# A nanobody against an archaeal nuclease domain

How can a small binder cover a hydrophobic sheet while satisfying the charged and polar groups around it? This site posed that problem, with aromatic and aliphatic side chains bordered by an acidic loop on one side and by histidines and an arginine on another. The target was an archaeal Phage-Barnase-EndoU-ColicinE5/D-RelE like nuclease 3 domain-containing protein, and the binder was a nanobody (VHH). All structures and changes in binding described here were predicted, not measured.

Target sequence: MDIVFEINDRRGKKIFLTNKQEKHIITRHSDVKLENVRETIIDPLIIKKDKLDDDLNYYYKYDKIKKEYLLVVVKYLNGKGFILTSFYIKNIRK

Starting nanobody: QVQLVESGGGLVQAEGSLRLSCLVSGDVSDLEIIGWYRQAPGKQREFVARIFLDDEPAYADSVRGRFTISKDNSKKTLYLQMGSLQPEDTAVYYCRLLQNSFYWGQGTQVTVSS

A model of the two together, with the target as the first chain:
Amino acid sequence: MDIVFEINDRRGKKIFLTNKQEKHIITRHSDVKLENVRETIIDPLIIKKDKLDDDLNYYYKYDKIKKEYLLVVVKYLNGKGFILTSFYIKNIRK
Amino acid sequence: QVQLVESGGGLVQAEGSLRLSCLVSGDVSDLEIIGWYRQAPGKQREFVARIFLDDEPAYADSVRGRFTISKDNSKKTLYLQMGSLQPEDTAVYYCRLLQNSFYWGQGTQVTVSS
Repeated sequence: MDIVFEINDRRGKKIFLTNKQEKHIITRHSDVKLENVRETIIDPLIIKKDKLDDDLNYYYKYDKIKKEYLLVVVKYLNGKGFILTSFYIKNIRK
Repeated sequence: QVQLVESGGGLVQAEGSLRLSCLVSGDVSDLEIIGWYRQAPGKQREFVARIFLDDEPAYADSVRGRFTISKDNSKKTLYLQMGSLQPEDTAVYYCRLLQNSFYWGQGTQVTVSS
């Protein structure tokens, strides 16, 4: 497993982006840039937990040029975070 | 654009089995984050199982060992094999897809008689 980058969340838990997930994001969501994914984890506008699936957290950051939010979906497991996917979305989900 | 349609629900006796399907249609090339949720009468909707890309599935504690989630990307279909069913599994079962938005199906009723 190759790590593209590793960053700490606000609680000091490590969040990883693997090469596999990078390829997935680039292939499926080609308008997403990895630097923006990293910045969204480091300095999010808001973080929301999924109301039903406790493992999933949603990091949002607004993009003024696109007039959309970059969503980064993070799975926390055993005290570590893993970026699952990232894409632009018009509205923050409740 | 994207629709999710659940099927396979019905009436089954305790200790019985059912297989639910969720057919995803529309502009979808792969199933990124997809799972099953259920809502029993008078209760809040709850997580049942999730599969994400090729990773190992996750299950709620109440169904672990009895339910198996799987998917067929070529058919754009998510499955839930439910075994050792109990009356407390009675609920409407929903699938949810997270890809470029959050999509829900309409639900399928599962009723387990004792």

Residues are numbered sequentially along each chain, not by an antibody scheme. Each variant was made from, and compared with, the template, meaning the best design up to that point.

## CDR3 and the acidic loop

R96Y replaced a CDR3 arginine that formed a salt bridge with the target's D50. Computed binding went down sharply, and no reliable pose emerged. Tyrosine can donate a hydrogen bond but has no positive charge, so the loss of the ion pair was a likely cause.

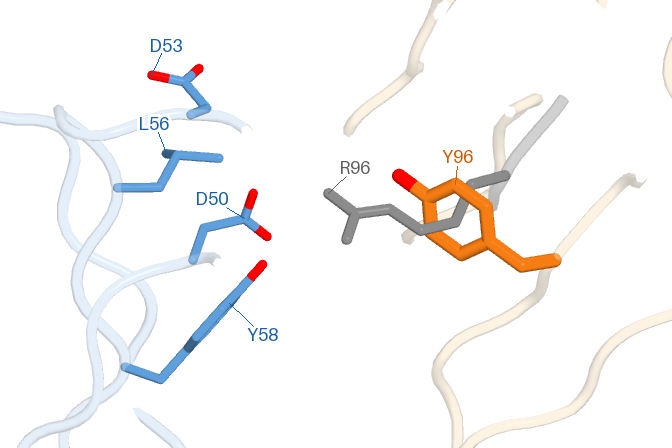
R96Y near the target's D50, D53, L56 and Y58, with the old side chain in gray, the new one in orange and target residues in blue. Throughout, dashed lines are the polar contacts of just the one model drawn; a bond that most other predictions lack is treated as absent in the text.

S29P/R96S changed the same arginine along with a CDR1 serine that hydrogen-bonded to the target's R28. This variant was a far poorer predicted binder, and its placement on the target was uncertain. Proline lacks a hydroxyl and serine cannot replace a charge, so either swap could have done harm.

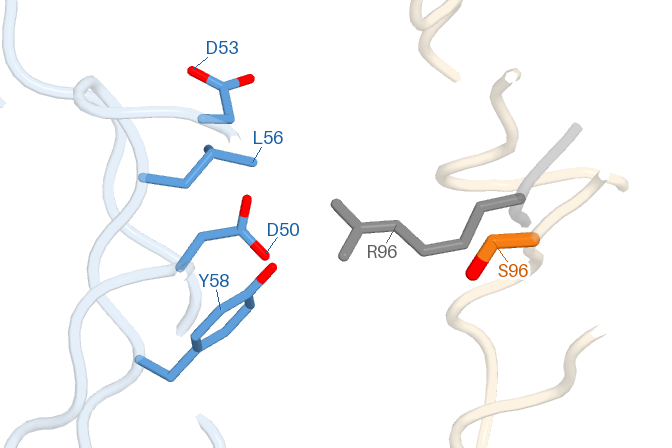
R96S with the target's D50, D53, L56 and Y58.

## The edge around the target's histidines

N100W put tryptophan in place of a CDR3 asparagine that only grazed the target's F87 and I89. The result was far inferior by the score, with no dependable model of the complex. Although hydrophobic neighbors lay nearby, the indole may have been too large for this turn.

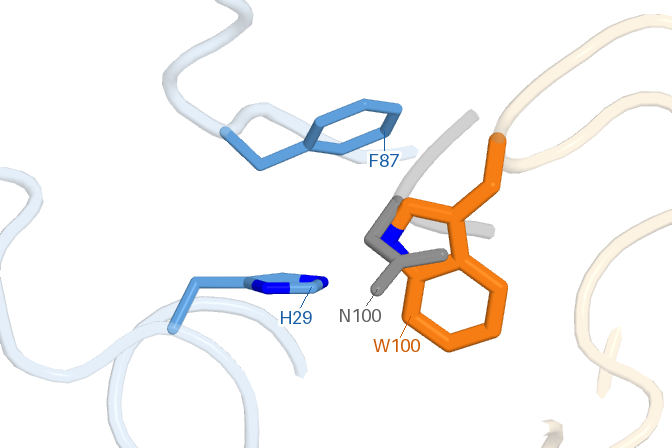
N100W beside the target's H29 and F87.

In D30R/L31M, the binder's D30 had lain against the target's R28 in a salt bridge, while L31 had made no lasting contact. Computed binding fell. The new arginine still lay against R28, now bringing positive charges together, and M31 made no lasting contact either. Repulsion was the likeliest explanation, though the methionine was not tested alone.

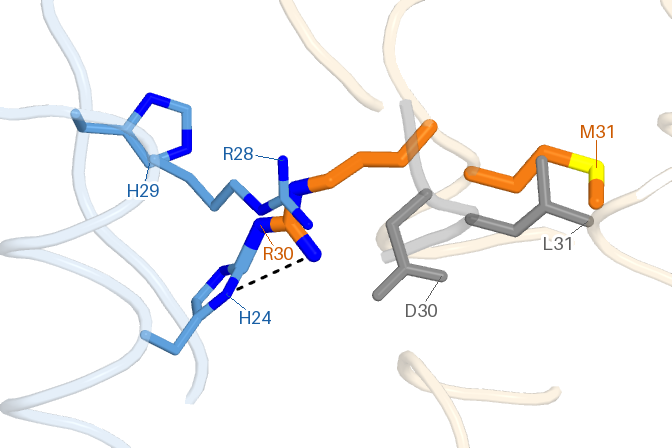
D30R/L31M with the target's H24, R28 and H29.

## CDR2 and CDR3 across the sheet

F52Y/R96H altered a CDR2 ring resting on the target's L84 and the arginine paired with its D50. The variant was expected to be a much weaker binder. Y52 kept the L84 contact and hydrogen-bonded to the target's D53, while H96 merely brushed its R93. The binder's R50 picked up the target's D50 but let go of its D55. Histidine is mostly uncharged at neutral pH, and this reshuffling probably could not make up for the missing arginine.

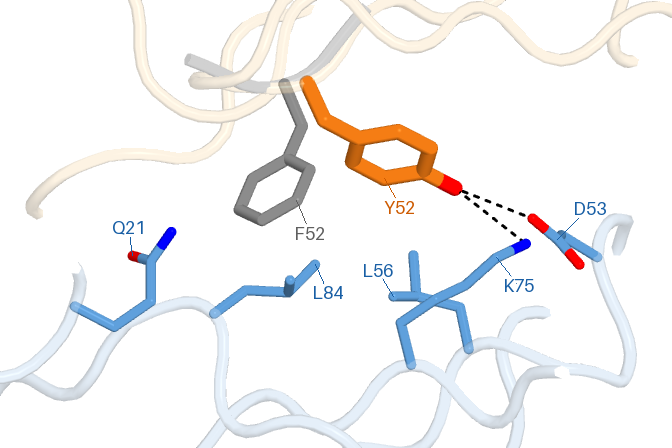
F52Y among the target's Q21, D53, L56, K75 and L84.

L53V shortened a CDR2 leucine that leaned on the target's H24. Computed binding was essentially unchanged, and the template was retained. Valine still reached H24, while the binder's I33 shifted from the target's L84 toward T85 and F87. A smaller aliphatic group apparently served about as well here.

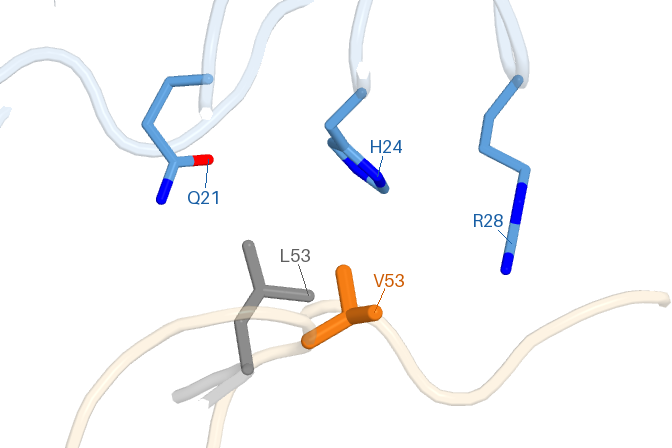
L53V facing the target's Q21, H24 and R28.

L31V/F102Y combined a swap at a CDR1 residue with no regular target partner and one at a CDR3 ring lying against the target's Y58 and R93. By the score it was greatly inferior, and no trustworthy pose was found. The added hydroxyl may have been hard to accommodate, or valine may have disturbed CDR1, but the effects could not be separated.

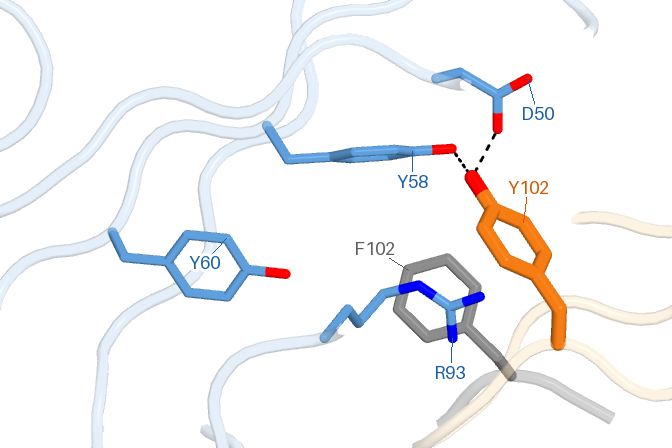
F102Y with the target's D50, Y58, Y60 and R93.

## The CDR3 turn and CDR1

S101G removed a CDR3 side chain that made only glancing contact with the target's F87 and I89. Computed binding rose sharply, and this variant became the template. Glycine itself touched little, but its neighbors gained: the binder's N100 hydrogen-bonded to the target's H29 and settled against F87, and the binder's F102 reached the target's L71. Glycine allows backbone angles that other residues resist, which probably let the turn seat more closely.

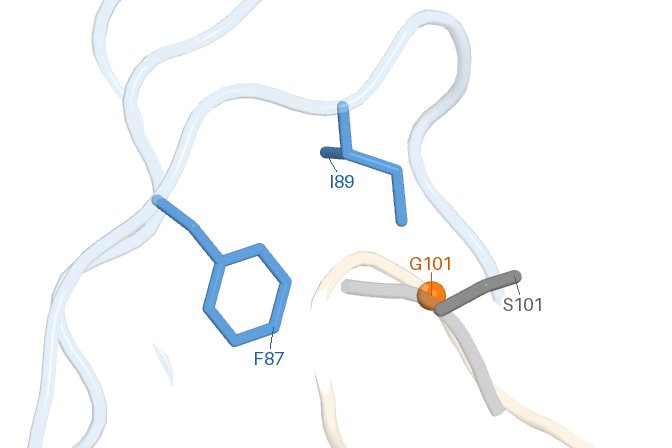
S101G next to the target's F87 and I89.

D30E lengthened the CDR1 acid that lay against the target's R28 and paired with its charge. The variant was about level by the score and was not carried forward. Glutamate kept both interactions and added a backbone hydrogen bond to R28. The flexible arginine seemed able to accommodate either length of acid.

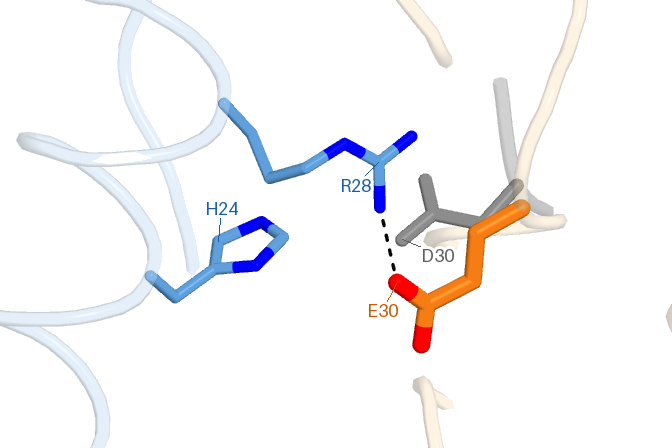
D30E with the target's H24 and R28.

N100G removed the asparagine that now bonded to the target's H29 and rested on F87. This gave a poorer predicted binder. The hydrogen bond vanished and only a faint contact with F87 remained. Together with the tryptophan result, this suggested that position 100 suited a modest polar side chain.

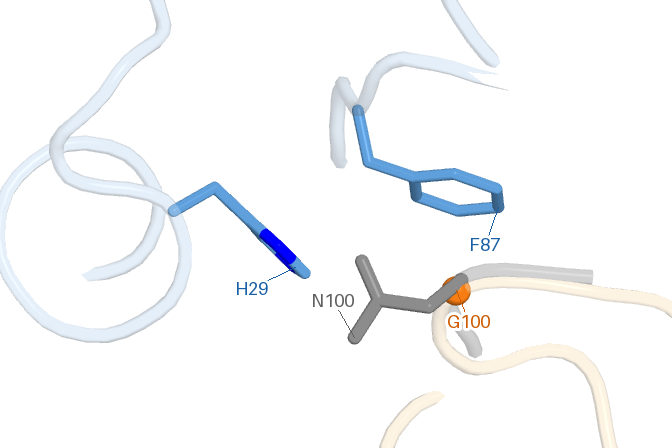
N100G near the target's H29 and F87.

## Charge pairs at the rim

D30G/R50M neutralized the binder's D30, paired with the target's R28, and its CDR2 residue R50, which bridged the target's D53 and D55 while lying near the like-charged K75. Computed binding dropped steeply. G30 scarcely reached R28, and M50 only skimmed the target's L84. The binder's E32 turned to R28, giving up its hydrogen bonds to the target's H29 and T85. Losing charge pairs on both sides probably shifted the whole binder, though neither swap could be blamed alone.

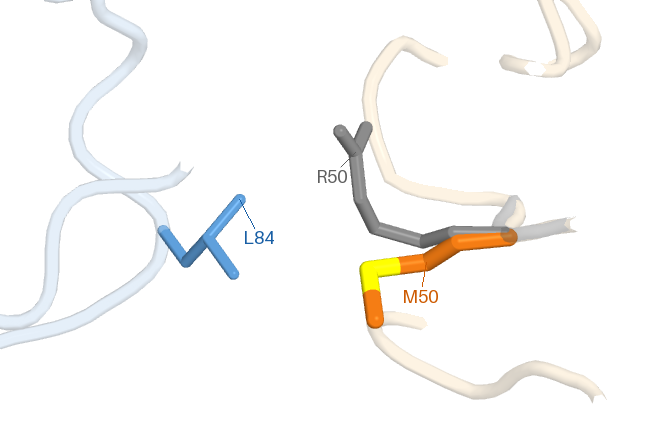
R50M and the target's L84, with the old binder laid onto the new pose.

F52Y/R96Q changed the ring that now touched the target's Q21 and L84, plus the arginine bridging to its D50. A much weaker binder was expected from the result. Y52 lay against the target's K75 and L84, whereas Q96 hardly met its R93. Again the binder's R50 traded the target's D55 for D50. Every replacement of R96 had fared badly, which pointed to its charge, while F52Y was never tested alone.

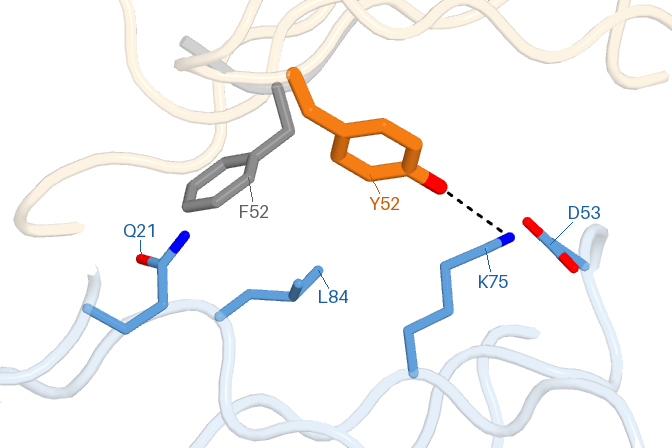
F52Y with the target's Q21, D53, K75 and L84.

## The sheet and its aromatic patch

G101A added a methyl group where the binder's glycine passed lightly by the target's F87 and I89. The variant was inferior by the score. Alanine made no firmer contact, and the binder's N100 lost its hold on the target's H29 and F87. That resembled the original serine, suggesting that even a small side chain hindered the turn.

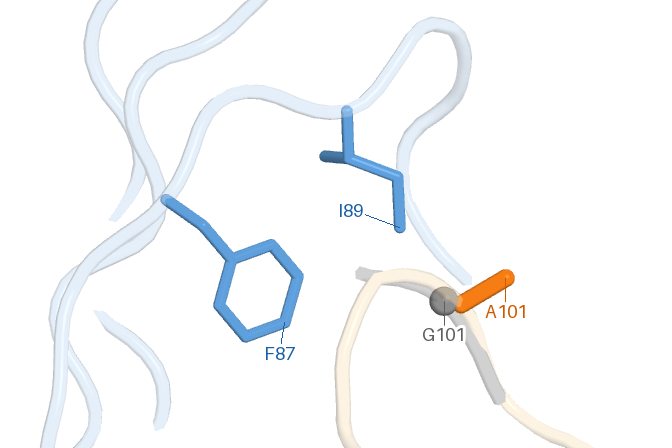
G101A beside the target's F87 and I89.

D30Q/F102M replaced the acid paired with the target's R28 and the ring nestled among its Y58, L71, I89 and R93. Computed binding went down. Q30 had no persistent partner, and M102 retained only R93. Both the missing charge and the missing flat ring could have contributed.

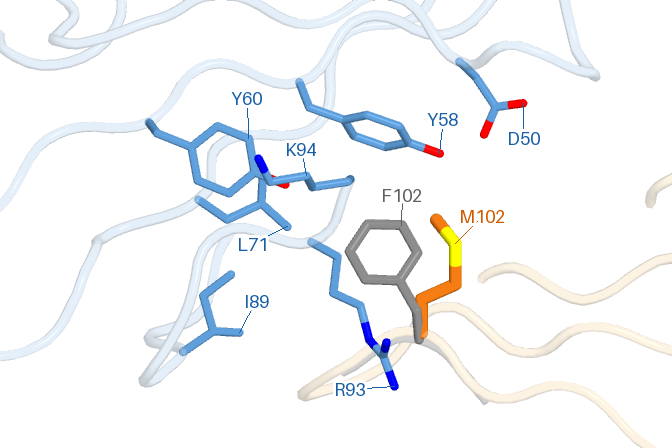
F102M among the target's D50, Y58, Y60, L71, I89, R93 and K94.

G101M placed a long, flexible side chain at the glycine that skirted the target's F87 and I89. It produced a far poorer predicted binder. Methionine only grazed the target's I89 and R93, while the binder's I33 and R45 lost contact with the target's L84 and L52, respectively. The added bulk probably displaced the binder without finding a pocket.

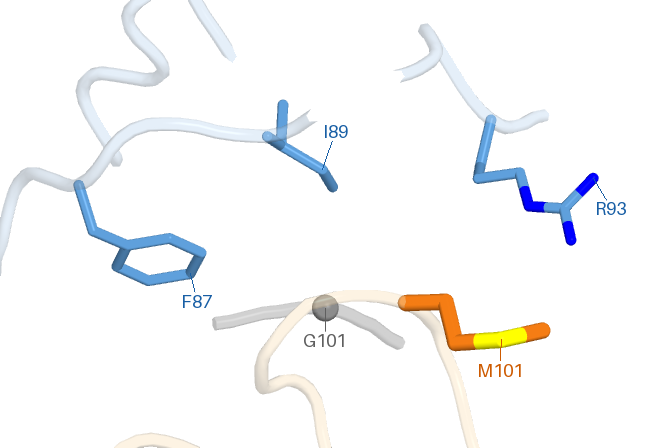
G101M with the target's F87, I89 and R93.

L53I/L98I changed the branching of a CDR2 leucine on the target's H24 and a CDR3 leucine on its Y58 and V73. This variant was superior by the score and became the template. I53 stayed on H24, while I98 kept Y58 and exchanged V73 for F87. The binder's S29 also regained a hydrogen bond to the target's R28, and its F52 moved from the target's Q21 to L56. Isoleucine may have fitted the surface more snugly, but neither swap was isolated.

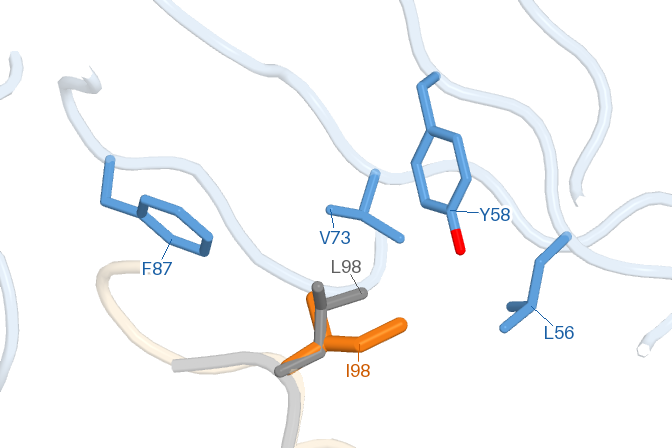
L98I against the target's L56, Y58, V73 and F87.

F102I exchanged the ring contacting the target's Y58, L71, I89 and R93 for a branched aliphatic group. The variant was expected to be a weaker binder. Like methionine, isoleucine held on to R93 alone. Hydrophobicity by itself seemed insufficient, and the patch probably needed the breadth of a phenyl ring.

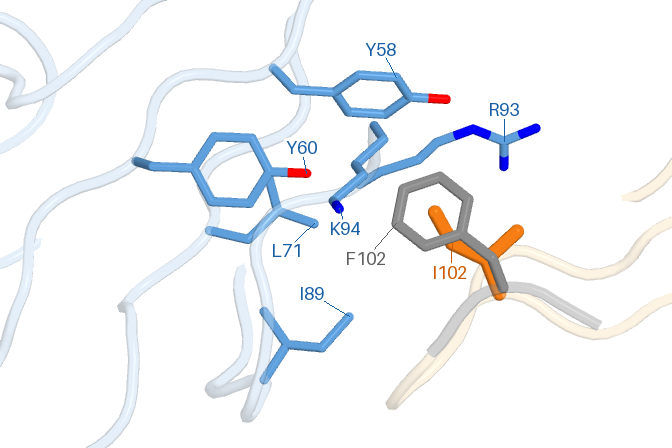
F102I with the target's Y58, Y60, L71, I89, R93 and K94.

## The CDR2 flank

P57I replaced a CDR2 proline that had no sustained contact with the target. Computed binding went up, and the swap was kept. Isoleucine made no sustained contact either, but the binder's D54 formed a salt bridge with the target's K75, and its E56 came to rest against that lysine. The binder's R45 lost the target's L52, and its R50 lay less closely on the target's D53. The benefit was presumably indirect, perhaps because removing proline freed the backbone to bring these acids toward K75.

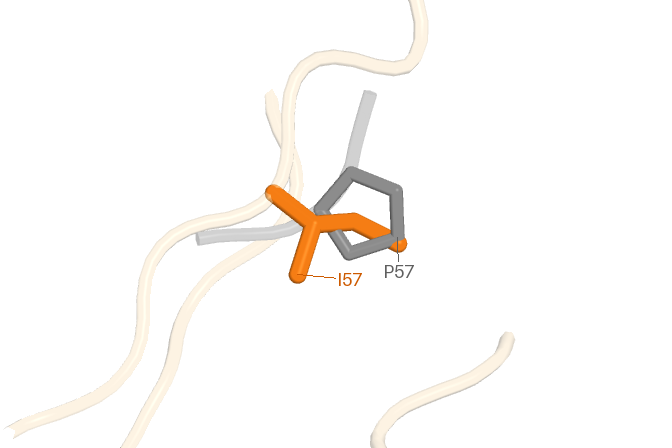
P57I, with no target residue close enough to be drawn.

## What this target asks of a binder

The best design carried L53I/P57I/L98I/S101G. It was a far better predicted binder than the starting nanobody, and its interface was modelled with confidence.

Final nanobody: QVQLVESGGGLVQAEGSLRLSCLVSGDVSDLEIIGWYRQAPGKQREFVARIFIDDEIAYADSVRGRFTISKDNSKKTLYLQMGSLQPEDTAVYYCRLIQNGFYWGQGTQVTVSS

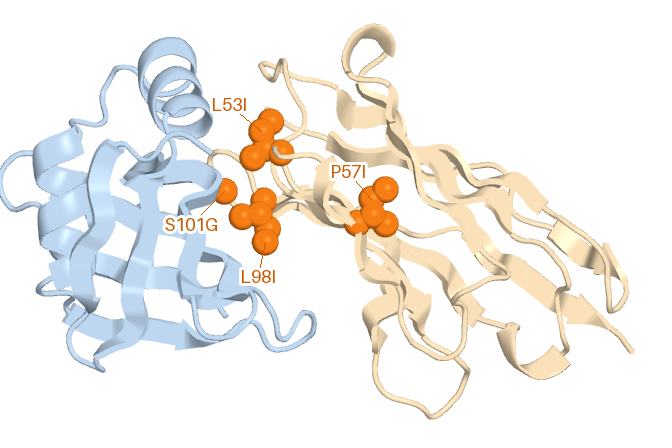
The whole final complex, with the target in pale blue, the binder in pale orange and side chains that differ from the start as orange spheres.

The predictions favored complementary charges around the rim. The binder's R96 paired with the target's D50, and its R50 with the target's D53 and D55, while the binder's acids D54 and E56 met the target's K75. At the polar edge, the binder's E32 hydrogen-bonded to the target's H24, H29 and T85, its N100 to H29, and its S29 to R28. Either acid served at binder position 30, although D30 was not a steady contact in the final model.

Between these rims, the predictions favored well-fitted hydrophobic groups. Phenylalanine at binder position 102 spanned the target's Y58, L71, I89 and R93, and isoleucine at 98 lay on Y58 and F87. The binder's I33, F52 and I53 gathered around the target's L84, while framework Y37 and W104 held the target's L52. Backbone freedom also appeared to matter, with glycine preferred at binder position 101 and isoleucine over proline at 57.

The predictions argued against replacing R96, putting tryptophan or glycine at 100, adding a side chain at 101, or exchanging F102 for an aliphatic residue. With less certainty, since those swaps came in pairs, they also disfavored neutralizing R50 or placing a positive charge opposite the target's R28.